# A minibinder against a Thermanaerothrix SCP2 domain

A helical phenylalanine, flanked by a glycine-serine loop and a proline, marks the site studied here on the SCP2 sterol-binding domain-containing protein from Thermanaerothrix. All structures and binding effects are computed, and none has been tested experimentally.

Target sequence: MSENPTPACFDLVAMLAQRFDPAAARGQEGEIQFFFSGAESGACYLRMTKTACTFHLGEALYPKLTLRVDCDVWKAILRGELTWEKAMMERRFLATGSFPLLAQMPRIFKFG

Starting binder, 88 residues: MKKIKKLFAYATKNFFMLIFKFGKKYYLALGDKDGELIVQELKNVTESQNSGEFDVEEEGVYEFSLKDFFKYLKKYPKARKKFLKAIQ

Modelled complex:
């Protein structure tokens, strides 16, 4: 029985959970939902608590922040080749929910 | 008379973000140093999740006030036009 391959962007989101800095998150809690499009598509989310962050497949019920982005664009943001602000101005990245949390993600998850 | 209420804002060398309330609606303004501006209504958001003092401990991140935003709009007529259209 063959299985559909896991999108590479899921592994990158799971990596962010491992890089989570709870001090930088300043006690923020909730889920960050990702919806990836393009050649690699799918849904996953990060769940933050005051001390830990975990990776989950699928959809959170009430995410604090939802990001809709092509997987290749997300890779570019994580590599520091593109800021999320520039991607959003170019309409290659859509966000709903807590924009302060979005602005803090590079510090919280140590990317960019 | 409606007023703009700042909820959250910051700037970097190349960008600023401003989240504000005007009337009963919430908006995001995202602009760059060259006068490109997007303004969009935020739907299905809460005021508390988009309010707060920005922590400027990080190098290259600066406070951004409503006074700074109005100066930006005065400097860039195309941005001002987009802003006025978005909030009407």
């Amino acid at each position: 029985m063959s299985e559909n391959p896991t999108p590479a962007c899921f592994d990158l989101v799971a990596m962010l959970a491992q890089r989570f800095d709870p001090a930088a998150a300043r006690g923020q809690e909730g889920e960050i939902q990702f919806f990836f499009s393009g050649a690699e598509s799918g849904a996953c989310y990060l769940r933050m608590t005051k001390t830990a962050c975990t990776f989950h497949l699928g959809e959170a019920l009430y995410p604090k922040l939802t990001l809709r982005v092509d997987c290749d664009v997300w890779k570019a943001i994580l590599r520091g080749e593109l800021t999320w602000e520039k991607a959003m101005m170019e309409r290659r990245f859509l966000a709903t929910g807590s924009f302060p949390l979005l602005a803090q993600m590079p510090r919280i998850f140590k990317f960019g | 008379m409606k007023k703009i209420k700042k909820l959250f804002a910051y700037a970097t060398k190349n960008f600023f973000m401003l989240i504000f309330k005007f009337g009963k609606k919430y908006y995001l303004a995202l602009g760059d140093k060259d006068g490109e501006l997007i303004v969009q209504e935020l739907k299905n958001v809460t005021e508390s999740q988009n309010s707060g003092e920005f922590d400027v401990e990080e190098e290259g991140v600066y406070e951004f006030s409503l006074k700074d935003f109005f100066k930006y709009l005065k400097k860039y007529p195309k941005a001002r036009k987009k802003f006025l259209k978005a909030i009407q």

The binder's strands cover that phenylalanine, target F99, and its neighbors P100 and A103, as well as E85, M88 and M89 on another helix. Binder loops reach target G97, S98, R26 and R107. All mutations are in the binder, and each mutant is compared with the reference, the best design so far.

## 1. I19V + Q49M

I19, on strand 2, rests against target F99 and P100, while loop residue Q49 makes a backbone hydrogen bond to target S98. The pair is predicted to be advantageous and becomes the reference. V19 retains only F99, whereas M49 keeps the hydrogen bond and also lies against G97 and S98. This added packing may explain the gain, although the mutations are not tested separately.

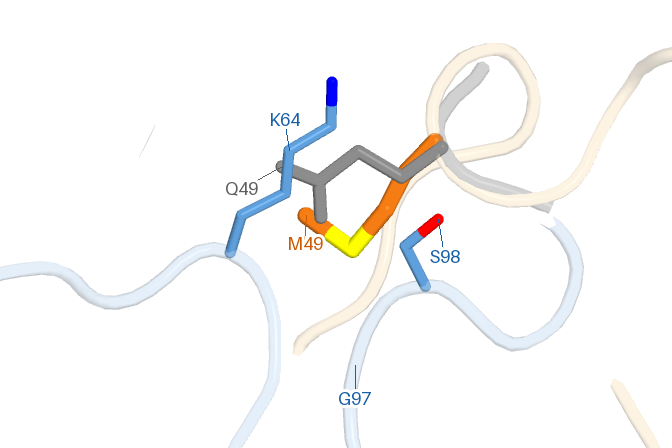
Q49M beside target K64, G97 and S98, with the old side chain gray, the new one orange and target residues blue. Throughout, dashed lines are the polar contacts of just the one model drawn; the text follows the consensus of the predictions, so the two can differ.

## 2. F15Y + D32S + S51N

F15 on strand 2 contacts target E85 and M89, D32 on strand 3 contacts M89, and loop residue S51 has no steady partner. The predicted effect is negative. Y15 preserves the ring's contacts and N51 remains unengaged, but S32 only grazes M89. Thinner coverage of this methionine is a possible cause.

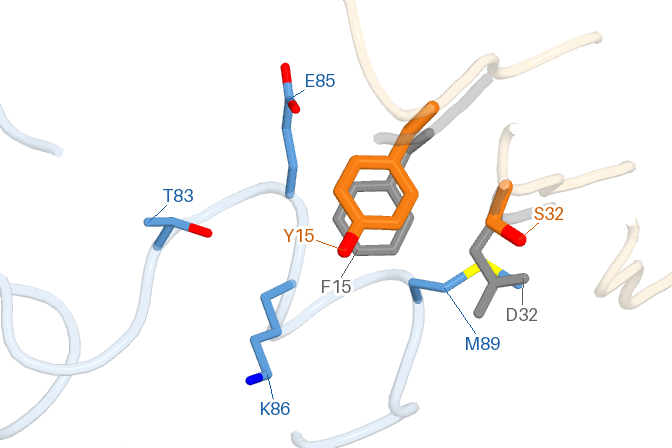
F15Y and D32S near target E85, K86 and M89.

## 3. Y10D + L42F + M49F

Y10 on strand 1 hydrogen-bonds to target E85 and touches W84 and A103. In the loops, L42 meets target F99 and M49 lines G97 and S98. The combination is expected to hurt severely, and no reliable complex emerges. Aspartate would put a negative charge near E85, and the new rings may also fit poorly.

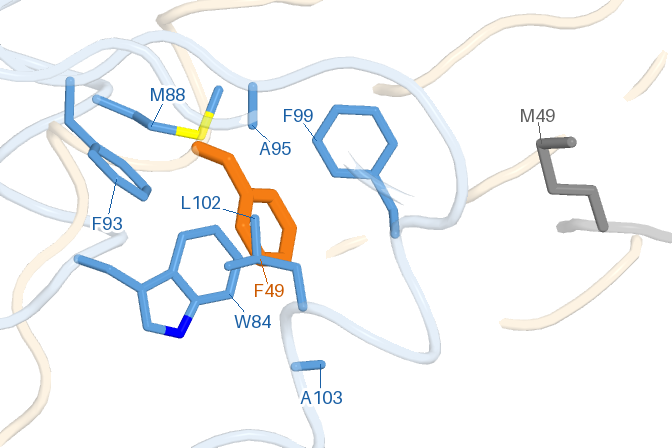
M49F laid onto the earlier design's pose, with target W84, M88, F99 and A103.

## 4. F8L + I38Y + V45D

F8 on strand 1 spans target F99, P100 and A103, I38 on strand 4 touches M89, and loop residue V45 sits against G97. The modelled interaction gets much weaker. L8 reaches only P100, Y38 shifts to R91 and D45 disengages. The hydrogen bonds from binder Y10 and M49 also disappear. Despite new packing by binder F15 and F54, the interface seems broadly loosened.

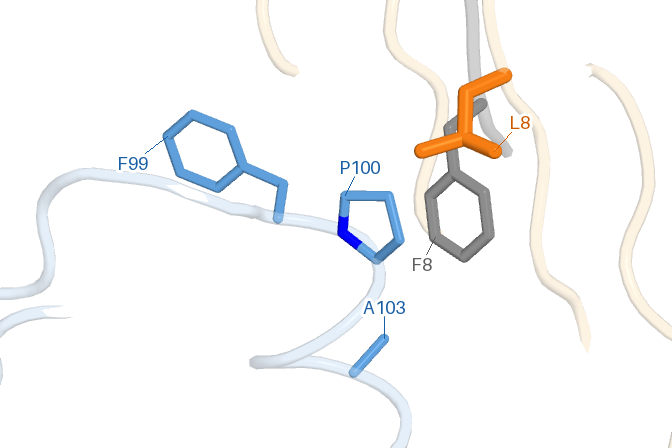
F8L beside target F99, P100 and A103.

## 5. F8L + L28Y

F8 covers target F99, P100 and A103, and L28 on strand 3 also presses against F99. These mutations are predicted to be highly damaging, leaving the binder's placement uncertain. The recurrence of F8L suggests that leucine cannot replace the broad ring, though Y28 could also introduce a poorly accommodated hydroxyl.

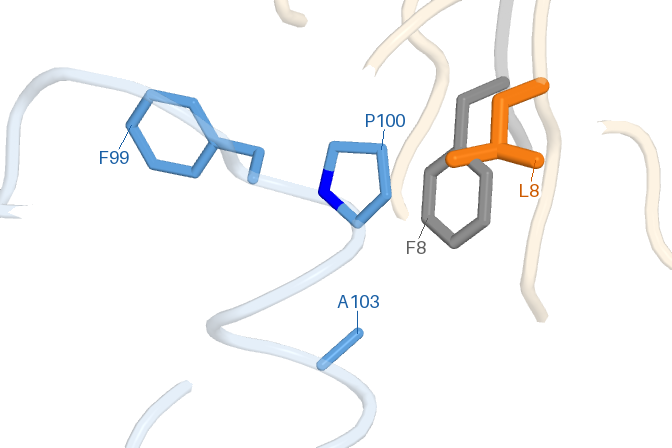
F8L overlaid on the earlier design's pose near target F99, P100 and A103.

## 6. Y10L + L28G

Y10 links target E85 with W84 and A103, while L28 contacts F99. The predicted effect is strongly negative, with no dependable binding arrangement. Leucine cannot donate the tyrosine's hydrogen bond, and glycine both removes hydrophobic surface and tends to destabilize strands. Either mutation could be responsible.

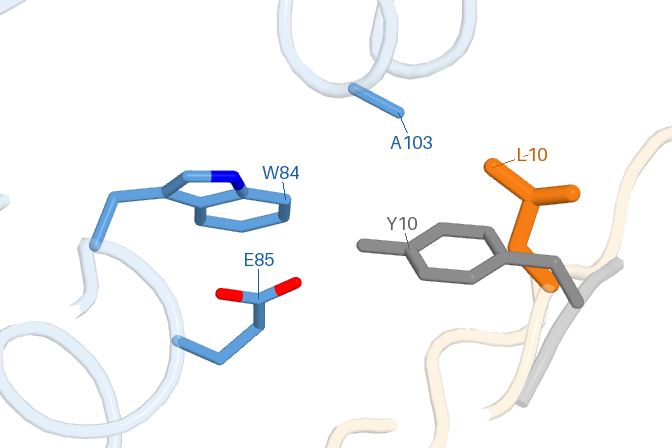
Y10L superimposed on the earlier design's pose, with target W84, E85 and A103.

## 7. M17L + Q40F + S51K

M17 on strand 2 touches target W84 and F99, Q40 on strand 4 skims A95, and S51 makes no lasting contact. The set is predicted to be tolerated, with no clear gain, so the reference stays. L17 keeps W84 but loses F99, and K51 finds no partner. Binder F40 and I38 now meet target M88, while binder F54 leaves Q104. The gains and losses may offset each other.

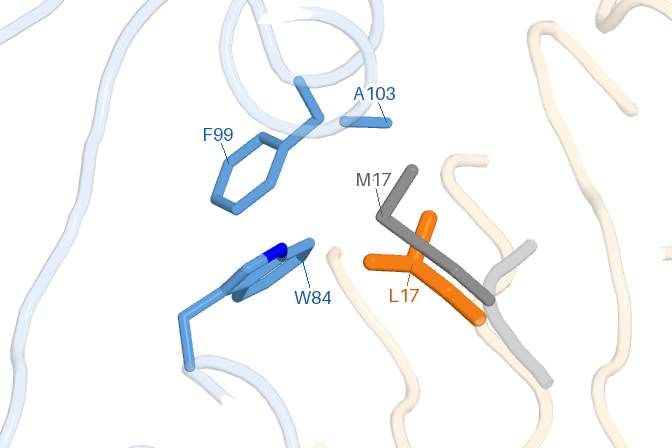
M17L among target W84, F99 and A103.

## 8. Y10T + I38V + N50A

Y10 bonds to target E85 and I38 touches M89. Loop residue N50 hydrogen-bonds to the backbone of target G97 and F99 and rests against P100. The modelled interaction becomes far weaker. The shorter replacements only brush A103, M89 and P100, respectively, and binder M49 stops packing against S98. Losing the hydrogen bonds of both Y10 and N50 probably accounts for much of the decline.

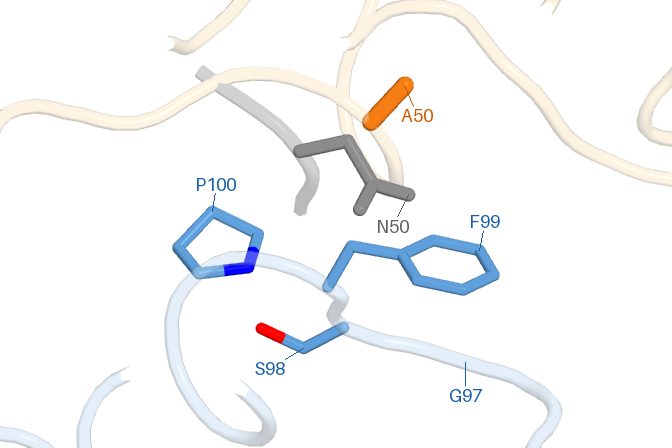
N50A beside target G97, S98, F99 and P100.

## 9. Y10R + L28R + E58Y

Y10 engages target W84, E85 and A103, L28 meets F99, and loop residue E58 lightly touches R107. This mutant is expected to hurt binding greatly, and its position on the target is unresolved. Arginine at 10 could in principle pair with E85, but charges at 10 and 28 may be costly to bury against a largely nonpolar surface.

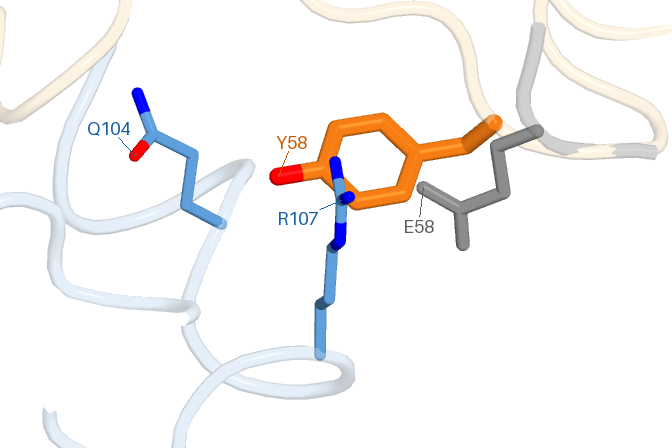
E58Y placed on the earlier design's pose near target Q104 and R107.

## 10. L37I + L42F + M49S

L37 on strand 4 has no stable partner, L42 contacts target F99, and M49 runs along G97 and S98. The predicted effect is large and negative. I37 just reaches M89 and F42 still meets F99, but S49 detaches and binder V45 loses G97. Serine may be too small to hold this loop in place, although F42 could also displace it.

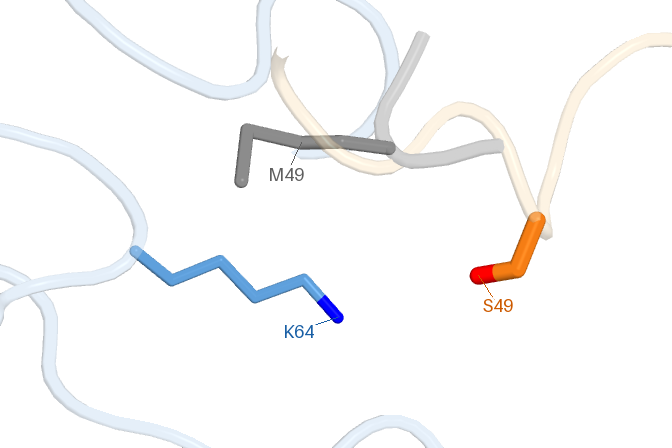
M49S near target K64, with the old binder laid onto the new pose.

## 11. Y10R + S51V + D55L

Y10 hydrogen-bonds to target E85, S51 is unengaged, and loop residue D55 forms a salt bridge with target R26. The mutations are predicted to be severely damaging, and no trustworthy complex results. Leucine cannot form the salt bridge, and arginine again replaces the tyrosine ring, so separate parts of the interface may suffer together.

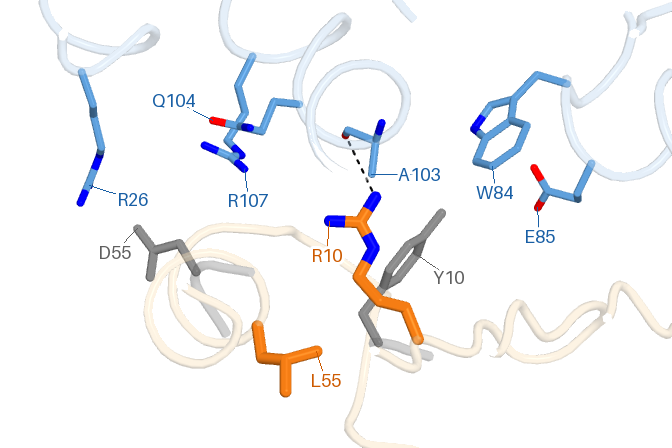
Y10R and D55L with target R26, W84, E85 and R107.

## 12. V19L + L30Y + G31E

V19 touches target F99. On strand 3, L30 lies against target M88 and M89, and G31 grazes M89. The modelled interaction weakens sharply, without a well-defined docking position. Each replacement is larger, so crowding at the interface or within the binder is plausible, but no contacts are available to confirm it.

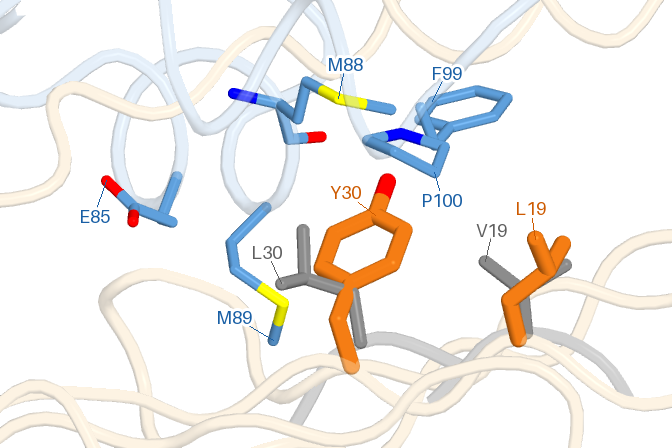
L30Y and V19L laid onto the earlier design's pose, with target M88, M89, F99 and P100.

## 13. F8K + F15W + E36K

F8 covers target F99, P100 and A103, F15 meets E85 and M89, and E36 on strand 4 is at the fringe of M89. The combination is expected to hurt substantially and yields no credible bound structure. Lysine at 8 trades a ring for a charge over a hydrophobic patch, a likely liability, while the roles of W15 and K36 are unclear.

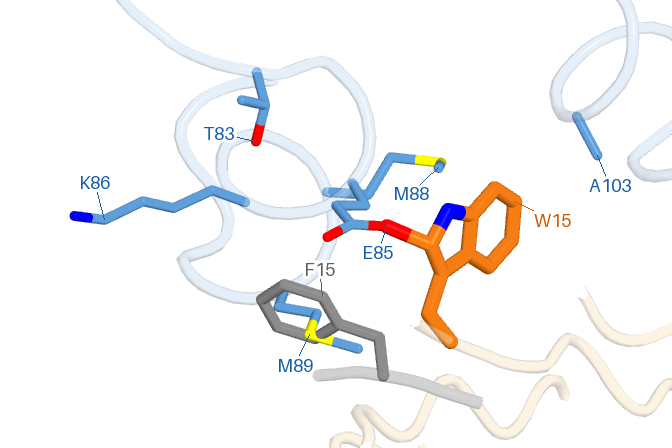
F15W near target E85, K86, M88 and M89.

## 14. F54Y + V56Y + F70Y

Loop residue F54 contacts target A103 and Q104. Neither V56, also in a loop, nor F70, on helix 1, steadily touches the target. The predicted effect is positive, and this mutant becomes the reference. Y54 keeps the same partners, and Y56 and Y70 gain none. Elsewhere, binder F15 adds target M88, and binder M17 exchanges W84 for A103. The mutated residues' contacts do not explain the gain, which may reflect a subtle reseating.

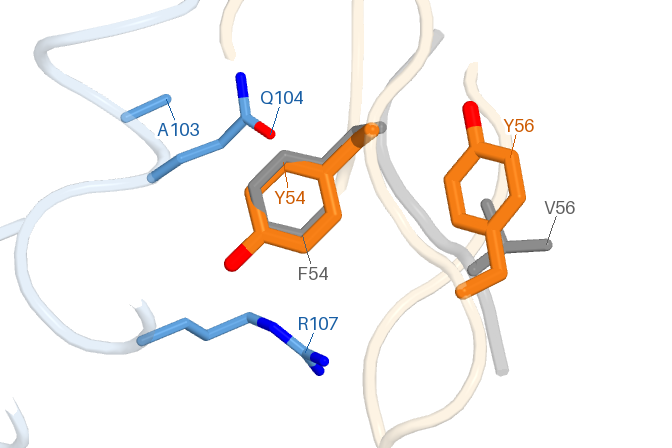
F54Y and V56Y beside target A103, Q104 and R107.

## 15. Y10T + F15H + L28F

Y10 bonds to target E85 and touches A103, F15 spans E85, M88 and M89, and L28 meets F99. The set is predicted to be damaging. T10 disengages, and H15 leaves the methionines to lie against E85 and K86. F28 reaches W84 and M88 as well as F99, and binder L30 adds E85 and M89. This extra packing apparently cannot offset the losses at 10 and 15.

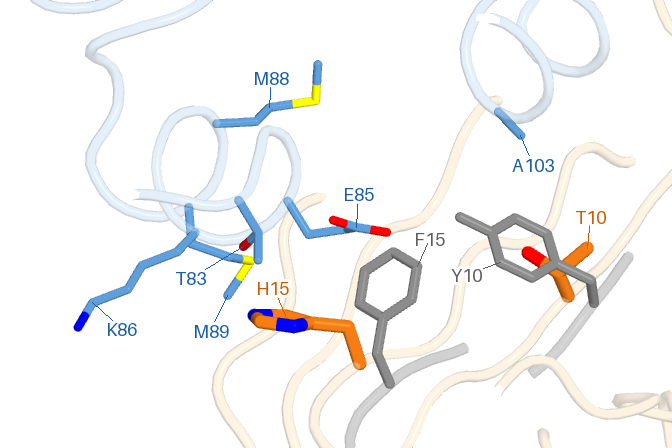
F15H and Y10T with target E85, K86, M88, M89 and A103.

## 16. L28M + V45L

L28 rests against target F99, and V45 against G97. The modelled interaction gets markedly weaker. M28 retains F99, but L45 only skims G97. Binder F8, M17 and I38 lose target A103, M88 and R91, respectively, while other contacts appear, including binder M49 with target K64. Even these conservative mutations seem to shift the fit, though neither can be singled out.

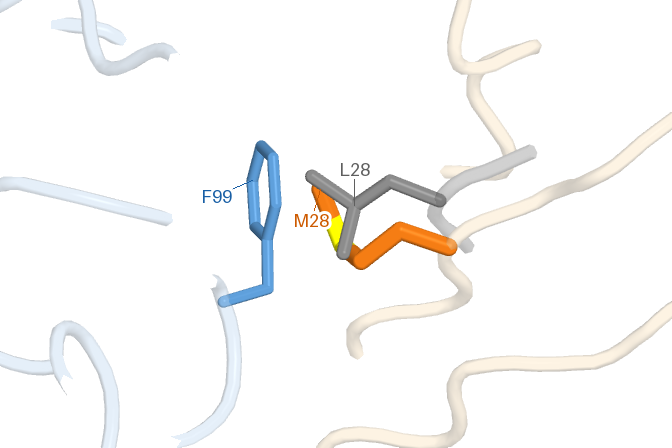
L28M beside target F99.

## The resulting design

The best design is mutant 14, carrying I19V + Q49M + F54Y + V56Y + F70Y. Its interface is modelled with confidence, and its predicted binding is far better than that of the start.

Final sequence: MKKIKKLFAYATKNFFMLVFKFGKKYYLALGDKDGELIVQELKNVTESMNSGEYDYEEEGVYEFSLKDFYKYLKKYPKARKKFLKAIQ

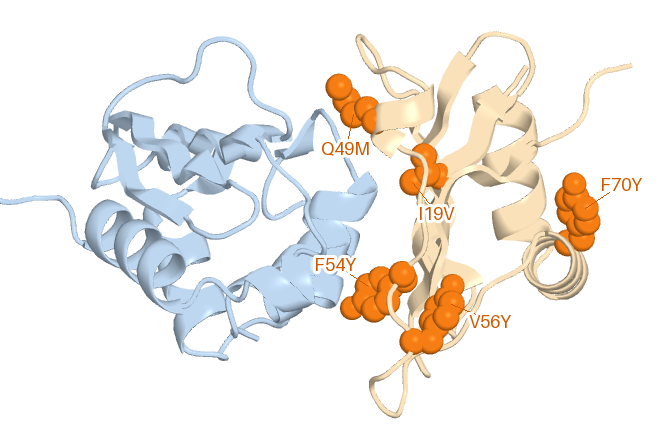
The final complex, with the target pale blue, the binder pale orange and side chains that differ from the start as orange spheres.

## What the target wants

Because mutations come in groups, individual preferences are inferences. The predictions favor a close-fitting hydrophobic cover for target F99, P100 and A103, built from the ring of binder F8 and the aliphatic M17, L28 and L42. Binder F15, L30 and I38 extend it over target M88 and M89, and a ring at 54 covers A103 and Q104.

Polar anchors surround this cover. Binder Y10 combines packing with a hydrogen bond to target E85, and every mutant replacing it is predicted to bind less well. Along the target's G97–F99 stretch, the predictions favor compact V45, flexible M49 and the amide of N50. Acidic D55 pairs with target R26 and R107, and E58 with R107.

The predictions argue against charges at binder positions 8, 10 and 28, against shortening the side chains at 10, 49 and 50, and against adding bulk at 30, 42 and 45.